# Nanobody Substitutions on an Anti-Sigma Factor Antagonist

One arginine stands out on this target: a long, positively charged side chain in a loop, beside helices lined with greasy residues. The target is an anti-sigma factor antagonist from Phycisphaerae, and the binder is a nanobody. Nothing here is measured; structures and binding effects alike are computational predictions.

Target sequence: MNDRTPLKVTTSDHDGARVLHPQGEIGYQEAPEFRTFVRAAFDAKPRAVVVDLGGVAYMGTPGVATLVEGLQISKRVGIPLVVAAMNDRVRAIFEIARLHTVFKIAASVDEAVKP

Starting nanobody: QVQLVESGGGLVQPGGSLRLSCAASGSIADFDGHGWYRQAPGKQRELVAHILLLDFAIYADSVKGRFTISRDNAKNTVYLQMNSLKPEDTAVYYCNEVVIDNLDRPTRPPRGYESWGQGTQVTVSS

Numbering runs sequentially along each chain shown. The arginine is target Arg98. In the starting model, binder Tyr37 and Asn96 hydrogen-bond to it, Glu114 forms a salt bridge with it, and His50 rests against it. Leucines in the binder's CDR2 cover target Thr61, Val64, Ala65 and Val68, while Phe56 and Ile58 reach Val102. CDR3 spans Tyr58, Ile96 and Ala97. This is the first "best design so far".

## Trial 1: p.Leu53His, p.Leu54His, p.Leu103Lys, p.Pro110Val

What happens when two CDR2 leucines become histidines, while CDR3 takes a lysine and a valine?

Prediction: the four substitutions together weaken binding, and the best design so far stands. Leu53 covers target Thr61, Val64 and Ala65, Leu54 covers Val68 and Glu69, and Leu103 touches Arg4 and Tyr58. The variant's placement is uncertain, so its new contacts cannot be read. A likely factor is polar histidine replacing greasy leucine on a largely apolar patch.

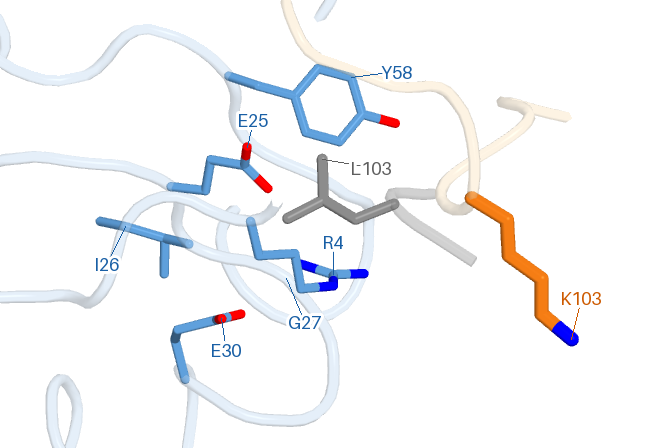
Close-up of p.Leu103Lys, with the old side chain gray, the new one orange, and target residues including Arg4, Glu25 and Tyr58 blue. Throughout, dashed lines are the polar contacts of just the one model drawn; the text follows the consensus of the predictions, so the two can differ.

## Trial 2: p.Asn96Lys, p.Asp101Pro, p.Tyr113Arg

How does CDR3 respond to two new positive charges and a proline?

Prediction: computed binding stays about level, so the best design so far is kept. The binder shifts on the target. Asn96 and framework Tyr37 lose their hydrogen bonds to Arg98, and Ile100 and Leu103 each give up a contact. In exchange, Pro101 rests on Ile96 and framework Leu47 on Arg98. These gains probably offset the losses.

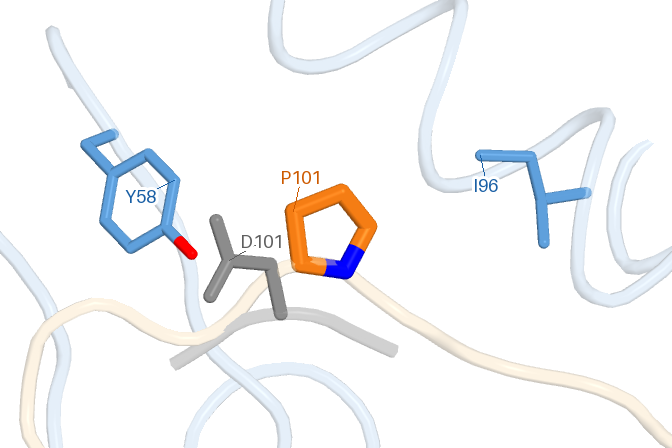
Close-up of p.Asp101Pro, with target residues Tyr58 and Ile96.

## Trial 3: p.Leu52Thr, p.Leu53His, p.Pro110Ala, p.Tyr113Arg

What do a threonine and a histidine do in CDR2, alongside an alanine and an arginine in CDR3?

Prediction: binding is weakened, and nothing is carried forward. Leu52 lightly meets target Ala97, Leu99 and Val102, next to Leu53's patch; Pro110 grazes Tyr58 and Tyr113 grazes Ile96. The model is unsure where this variant sits. Loss of greasy surface in CDR2 may contribute, though the four changes cannot be separated.

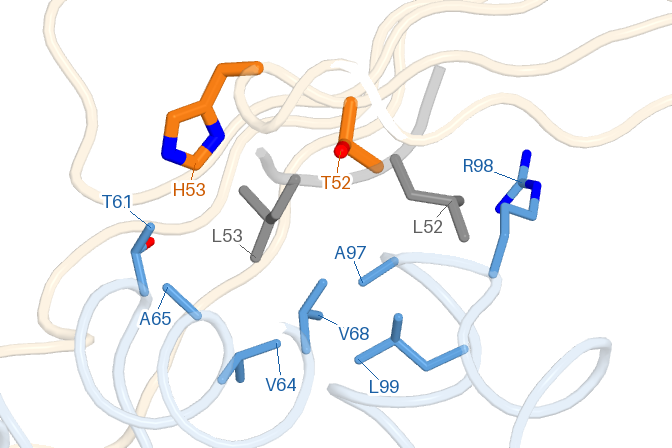
Close-up of p.Leu53His and p.Leu52Thr, laid onto the earlier design's pose, with target residues including Thr61, Ala65, Ala97 and Leu99.

## Trial 4: p.Val98His, p.Gly112Lys, p.Tyr113Arg, p.Glu114Arg

How does the CDR3 region near Arg98 take a histidine and three positive charges?

Prediction: computed binding goes down by a large margin, and the best design so far remains. Before the change, Val98 lies against target Ile96, and Glu114 touches Ile96 while pairing with Arg98. No trustworthy placement emerges afterwards. Reversing the charge at position 114 probably sets arginine against arginine, and like charges repel.

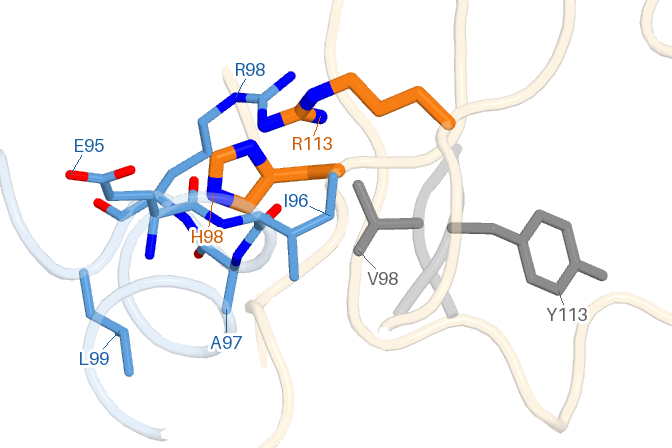
Close-up of p.Val98His and p.Tyr113Arg, laid onto the earlier design's pose, with target residues including Glu95, Ile96 and Arg98.

## Trial 5: p.Phe56Val, p.Asn102Asp

What follows from a smaller greasy residue in CDR2 and an added negative charge in CDR3?

Prediction: the pair weakens binding and is not carried forward. Phe56 spans target Leu71, Lys75 and Val102, whereas Asn102 only skims Tyr58. The variant's pose is unreliable, and the contacts do not show which substitution matters more.

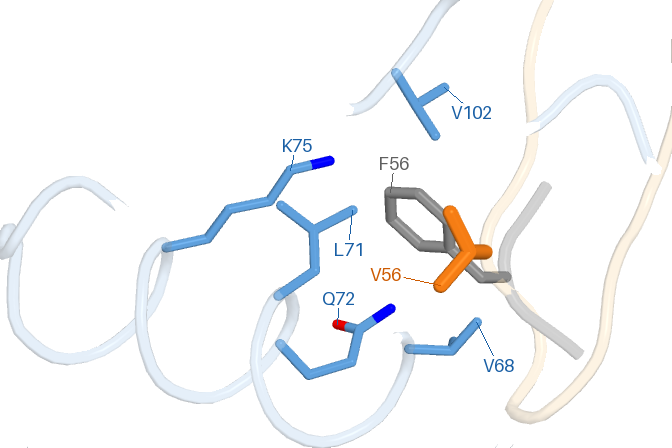
Close-up of p.Phe56Val, with target residues including Val68, Leu71, Lys75 and Val102.

## Trial 6: p.Leu52Arg, p.Phe56Tyr, p.Pro110Ala

How does CDR2 fare with an arginine and a tyrosine, while CDR3 exchanges proline for alanine?

Prediction: computed binding falls far, leaving the best design so far in place. Leu52 sits near Ala97, Leu99 and Val102, and Phe56 near Leu71, Lys75 and Val102. The new arrangement is too uncertain to interpret. A charged arginine is probably a poor substitute for leucine beside such apolar neighbors.

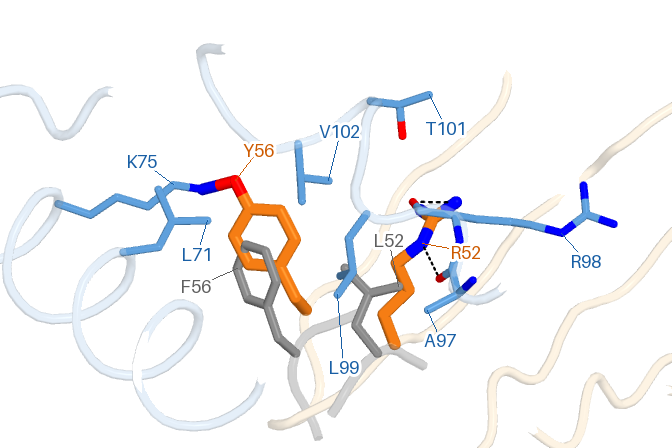
Close-up of p.Phe56Tyr and p.Leu52Arg, with target residues including Leu71, Ala97, Leu99 and Val102.

## Trial 7: p.Asp32Glu, p.Leu54Tyr, p.Leu103Val, p.Pro110Leu

What does a longer acid in CDR1 do, combined with a tyrosine in CDR2 and two greasy exchanges in CDR3?

Prediction: together they weaken binding, and none is kept. Asp32 hydrogen-bonds to target Thr61, and Leu54 covers Val68 and Glu69. The model cannot say with confidence what replaces these contacts. Tyrosine may be too bulky for leucine's place, but the other changes could be responsible.

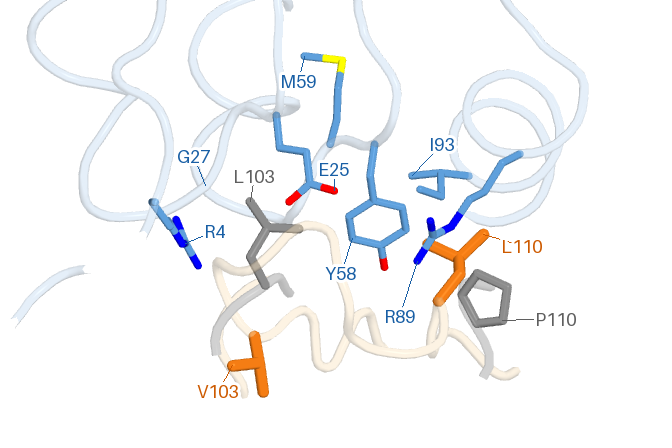
Close-up of p.Leu103Val and p.Pro110Leu, laid onto the earlier design's pose, with target residues including Arg4, Tyr58 and Ile93.

## Trial 8: p.Asp32Ser, p.Asn96Ile, p.Pro110Leu, p.Tyr113Glu

What changes when CDR1 loses an acid and CDR3 gains two greasy residues and a glutamate?

Prediction: binding is weakened severely, so the best design so far stays. Asp32 bonds to Thr61 and Asn96 to Arg98. Isoleucine's side chain cannot hydrogen-bond, yet trial 2 loses the same Asn96 bond at no overall cost. With no dependable pose, the contacts leave the size of this drop unexplained.

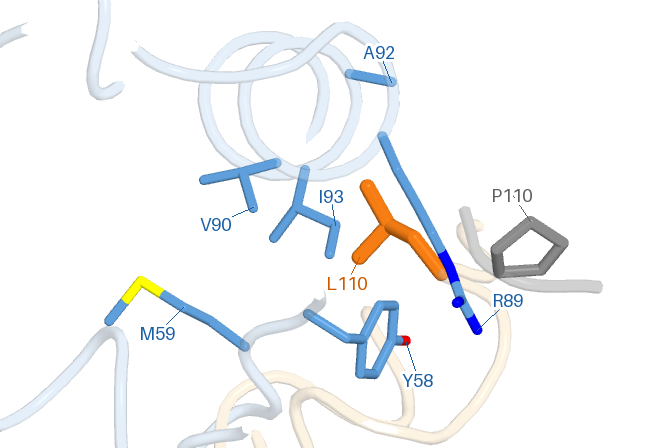
Close-up of p.Pro110Leu, laid onto the earlier design's pose, with target residues including Tyr58, Arg89 and Ile93.

## Trial 9: p.Leu53Ile, p.Leu103Gly

What do a near-twin of leucine in CDR2 and a bare glycine in CDR3 do?

Prediction: computed binding is essentially unchanged, and neither substitution is carried forward. Ile53 still covers target Thr61 and Ala65, losing only Val64. Gly103 leaves Arg4 and keeps a faint touch on Tyr58. Isoleucine probably works here because it is as greasy as leucine.

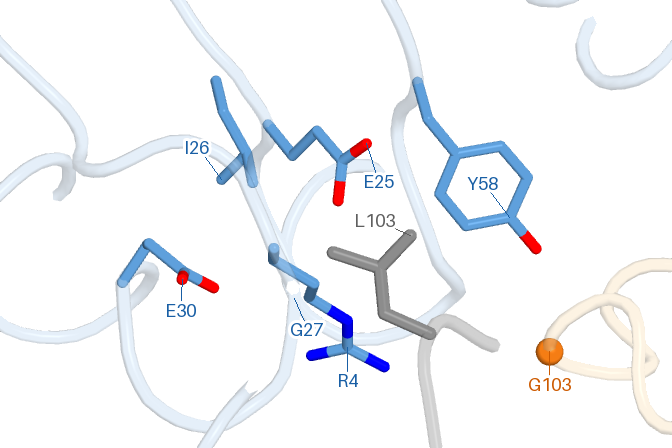
Close-up of p.Leu103Gly, with target residues including Arg4, Glu25 and Tyr58.

## Trial 10: p.Ile58Val, p.Asp101Tyr

How do a slightly smaller CDR2 residue and a CDR3 tyrosine alter the interface?

Prediction: binding holds about steady, and the best design so far is retained. Val58 still meets Val102, as an equally apolar residue plausibly can, while Tyr101 finds no lasting partner. The pose moves: Phe31 reaches Ala97, Ile100 reaches Ile96, and Leu103's backbone hydrogen-bonds to Tyr58. Phe56 leaves Val102, and Leu103's side chain leaves Arg4 and Tyr58.

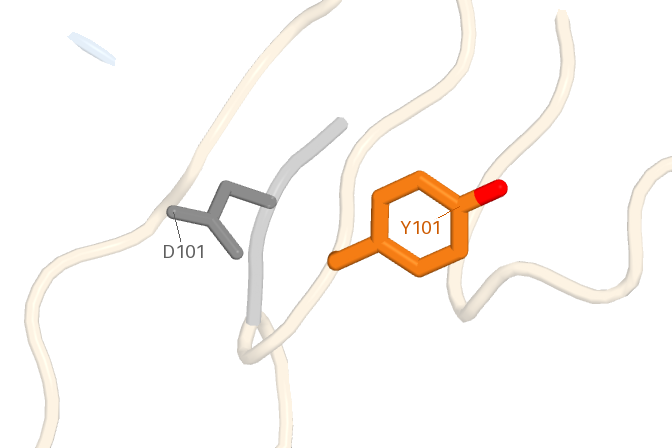
Close-up of p.Asp101Tyr, with the old binder laid onto the new pose and no target residue close enough to be drawn.

## Trial 11: p.Leu53Pro, p.Asp101Ala, p.Glu114Gln

What happens with a proline in CDR2 and two acids removed from CDR3?

Prediction: the trio weakens binding and is set aside. Leu53 loses its place over Thr61, Val64 and Ala65 in any readable sense, since the variant's pose is doubtful. Glutamine has no charge, so it cannot keep Glu114's salt bridge with Arg98; that may be part of the cost.

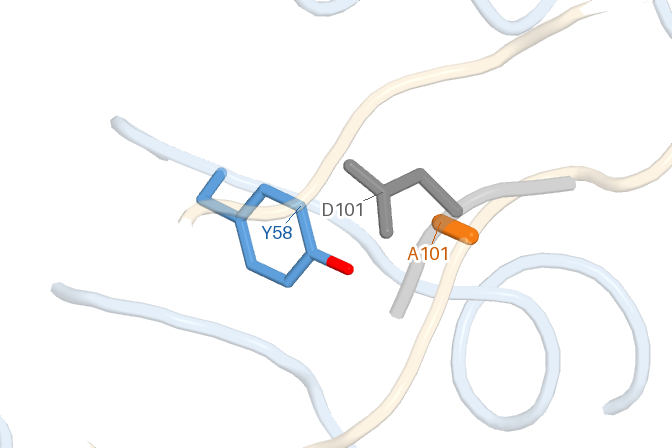
Close-up of p.Asp101Ala, with target residue Tyr58.

## Trial 12: p.Leu54Ala, p.Phe56Trp, p.Ile58Val, p.Asp101His

How does CDR2 behave with one larger and two smaller side chains, plus a histidine in CDR3?

Prediction: computed binding goes down, and the best design so far holds. Leu54 sits on Val68 and Glu69, Phe56 on Leu71, Lys75 and Val102, and Ile58 on Val102. Their replacements have no reliable placement. Alanine offers less greasy surface than leucine, a possible contributor among four changes.

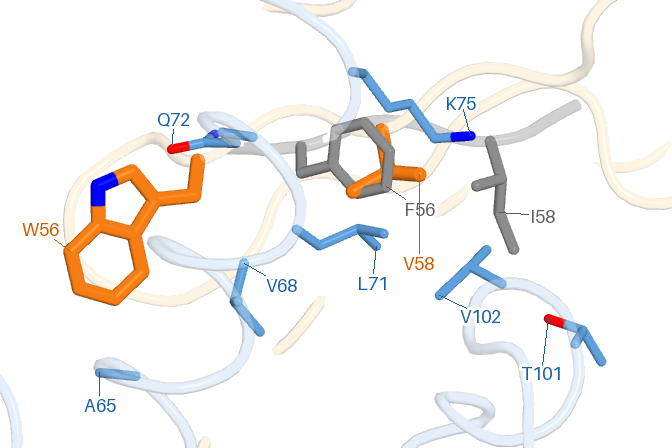
Close-up of p.Phe56Trp and p.Ile58Val, with target residues including Val68, Leu71, Lys75 and Val102.

## Trial 13: p.Leu103Ala, p.Tyr113Glu

What do a shortened side chain and a new acid do in CDR3?

Prediction: binding comes out about the same, so neither change is adopted. Ala103 loses Arg4 and only brushes Tyr58, while Glu113 gives up Tyr113's slight touch on Ile96. Those contacts probably contribute little in this setting, in line with glycine at 103 in trial 9.

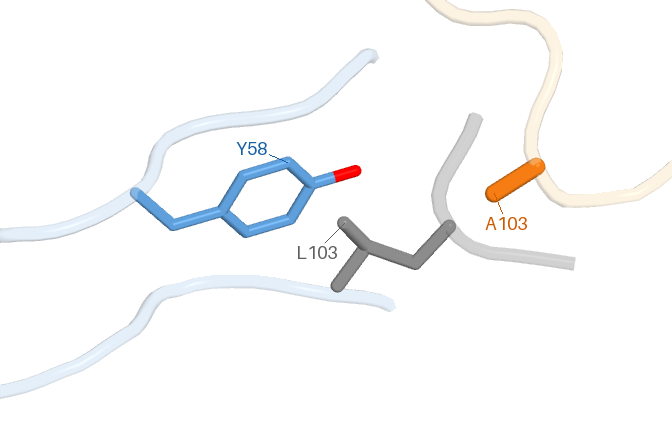
Close-up of p.Leu103Ala, with the old binder laid onto the new pose and target residue Tyr58.

## Trial 14: p.Thr107Asn, p.Arg111Thr

How does CDR3 respond to one polar exchange and the removal of a positive charge?

Prediction: the pair strengthens binding, and both substitutions are carried forward in a new best design so far. Residue 107 has no lasting contact before or after. Arg111 grazes Ala92, whereas Thr111 lightly meets Tyr58, Ile93 and Ile96. Small, uncharged threonine probably suits these neighbors better, though the credit remains shared.

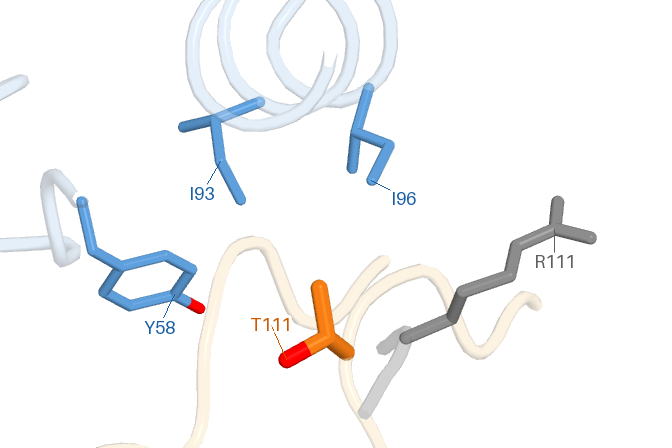
Close-up of p.Arg111Thr, with the old binder laid onto the new pose and target residues Tyr58, Ile93 and Ile96.

## Trial 15: p.Phe31Tyr, p.Leu53Ile, p.Pro109Tyr

What do tyrosines in CDR1 and CDR3 do alongside isoleucine in CDR2?

Prediction: computed binding goes up, and all three substitutions are kept. Pro109 touches nothing, but Tyr109 hydrogen-bonds to target Glu25 and also meets Tyr58 and Arg89. Ile53 covers Ala65 and Val68, Leu52 turns toward Arg98 and Val102, and Tyr31 has no steady partner yet. Tyrosine's ring and hydroxyl plausibly help at 109, but no single change is isolated.

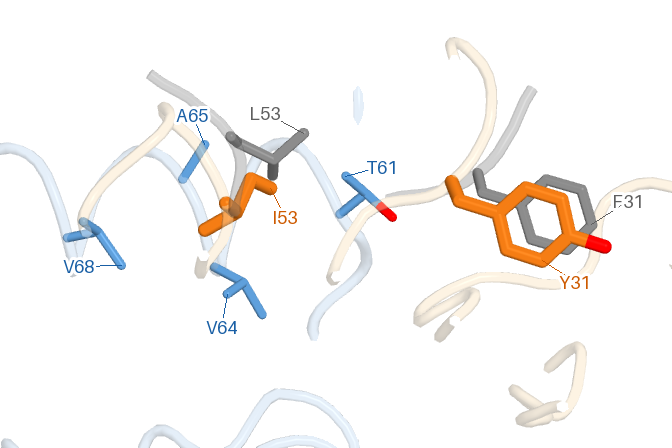
Close-up of p.Leu53Ile and p.Phe31Tyr, with target residues Thr61, Val64, Ala65 and Val68.

## Trial 16: p.Gly33Val, p.Phe56Leu, p.Arg105Ser, p.Arg108Glu

How does the interface respond to greasy changes in CDR1 and CDR2 and two lost arginines in CDR3?

Prediction: the set strengthens binding, and all four join the best design so far. The pose shifts. Val33 meets Ala97 and Arg98, where glycine has no side chain to offer, a plausible gain. Leu56 keeps Val102 but leaves Lys75. Arg108's salt bridge with Glu25 disappears, while the backbones of Ser105 and Glu108 hydrogen-bond to Arg89. Tyr31 and Leu103 now reach Thr61, and Ile100 reaches Ile96. Tyr37 and Asn96 lose their bonds to Arg98, and Val98 leaves Ile96.

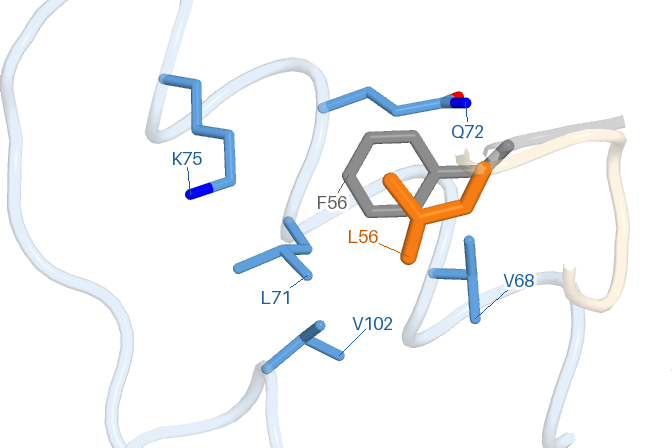
Close-up of p.Phe56Leu, with target residues including Val68, Leu71, Lys75 and Val102.

## Trial 17: p.Ser105Arg, p.Glu114Asp

What happens when arginine returns at 105 and the acid at 114 becomes shorter?

Prediction: binding is weakened, and the best design so far is unchanged. Residue 105 keeps its backbone hydrogen bond to Arg89, and Pro110 gains Ala92, but Asp114 loses Glu114's faint touch on Arg98. A positive charge at 105, close to Arg89, is probably unfavorable.

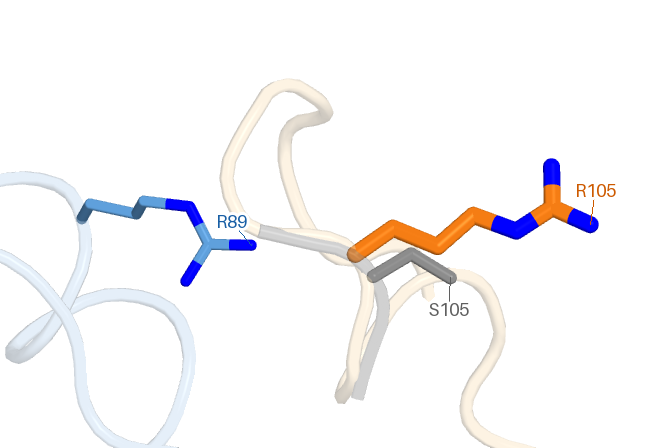
Close-up of p.Ser105Arg, with target residue Arg89.

## The overall best design

The design from trial 16 finishes best, with computed binding far stronger than the start's and a confidently modelled interface.

Final nanobody: QVQLVESGGGLVQPGGSLRLSCAASGSIADYDVHGWYRQAPGKQRELVAHILILDLAIYADSVKGRFTISRDNAKNTVYLQMNSLKPEDTAVYYCNEVVIDNLDSPNEYPTGYESWGQGTQVTVSS

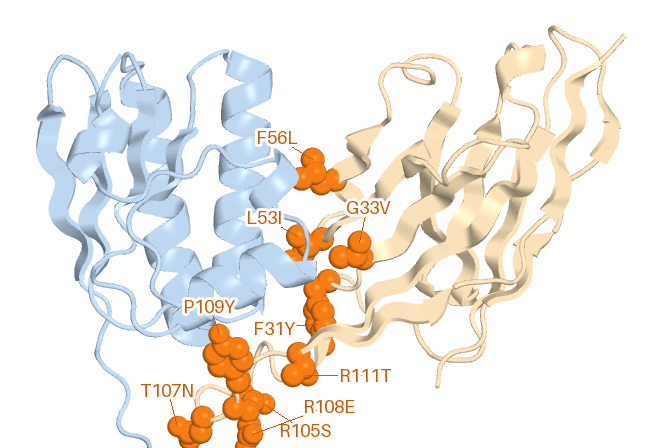
The whole final complex, with the target pale blue, the binder pale orange, and side chains that differ from the start as orange spheres.

## What this target wants from a binder

The predictions favor a greasy CDR2 ridge. Positions 52, 53 and 54 face Ala65, Val68, Arg98 and Val102, and suit leucine or, at 53, isoleucine. Polar, charged or proline replacements there appear only in weakened groups, as do tyrosine and alanine at 54. At 56, leucine belongs to a strengthened group; valine, tyrosine and tryptophan do not. At 58, isoleucine or valine can meet Val102.

Around Arg98 and Thr61, valine at 33 and tyrosine at 31 look useful. Asp104, never varied, hydrogen-bonds to Thr61 in the final model. An acid at 114 pairs with Arg98 at the start but is not essential to the final contacts, though every replacement tried there falls in a weakened group.

Near Arg89, the favored CDR3 has serine at 105, glutamate at 108 and tyrosine at 109; avoid adding positive charge at 105. Proline at 110 is worth keeping, while 103 and 113 tolerate some changes. Most substitutions are tested in groups, so these are leanings, not rules.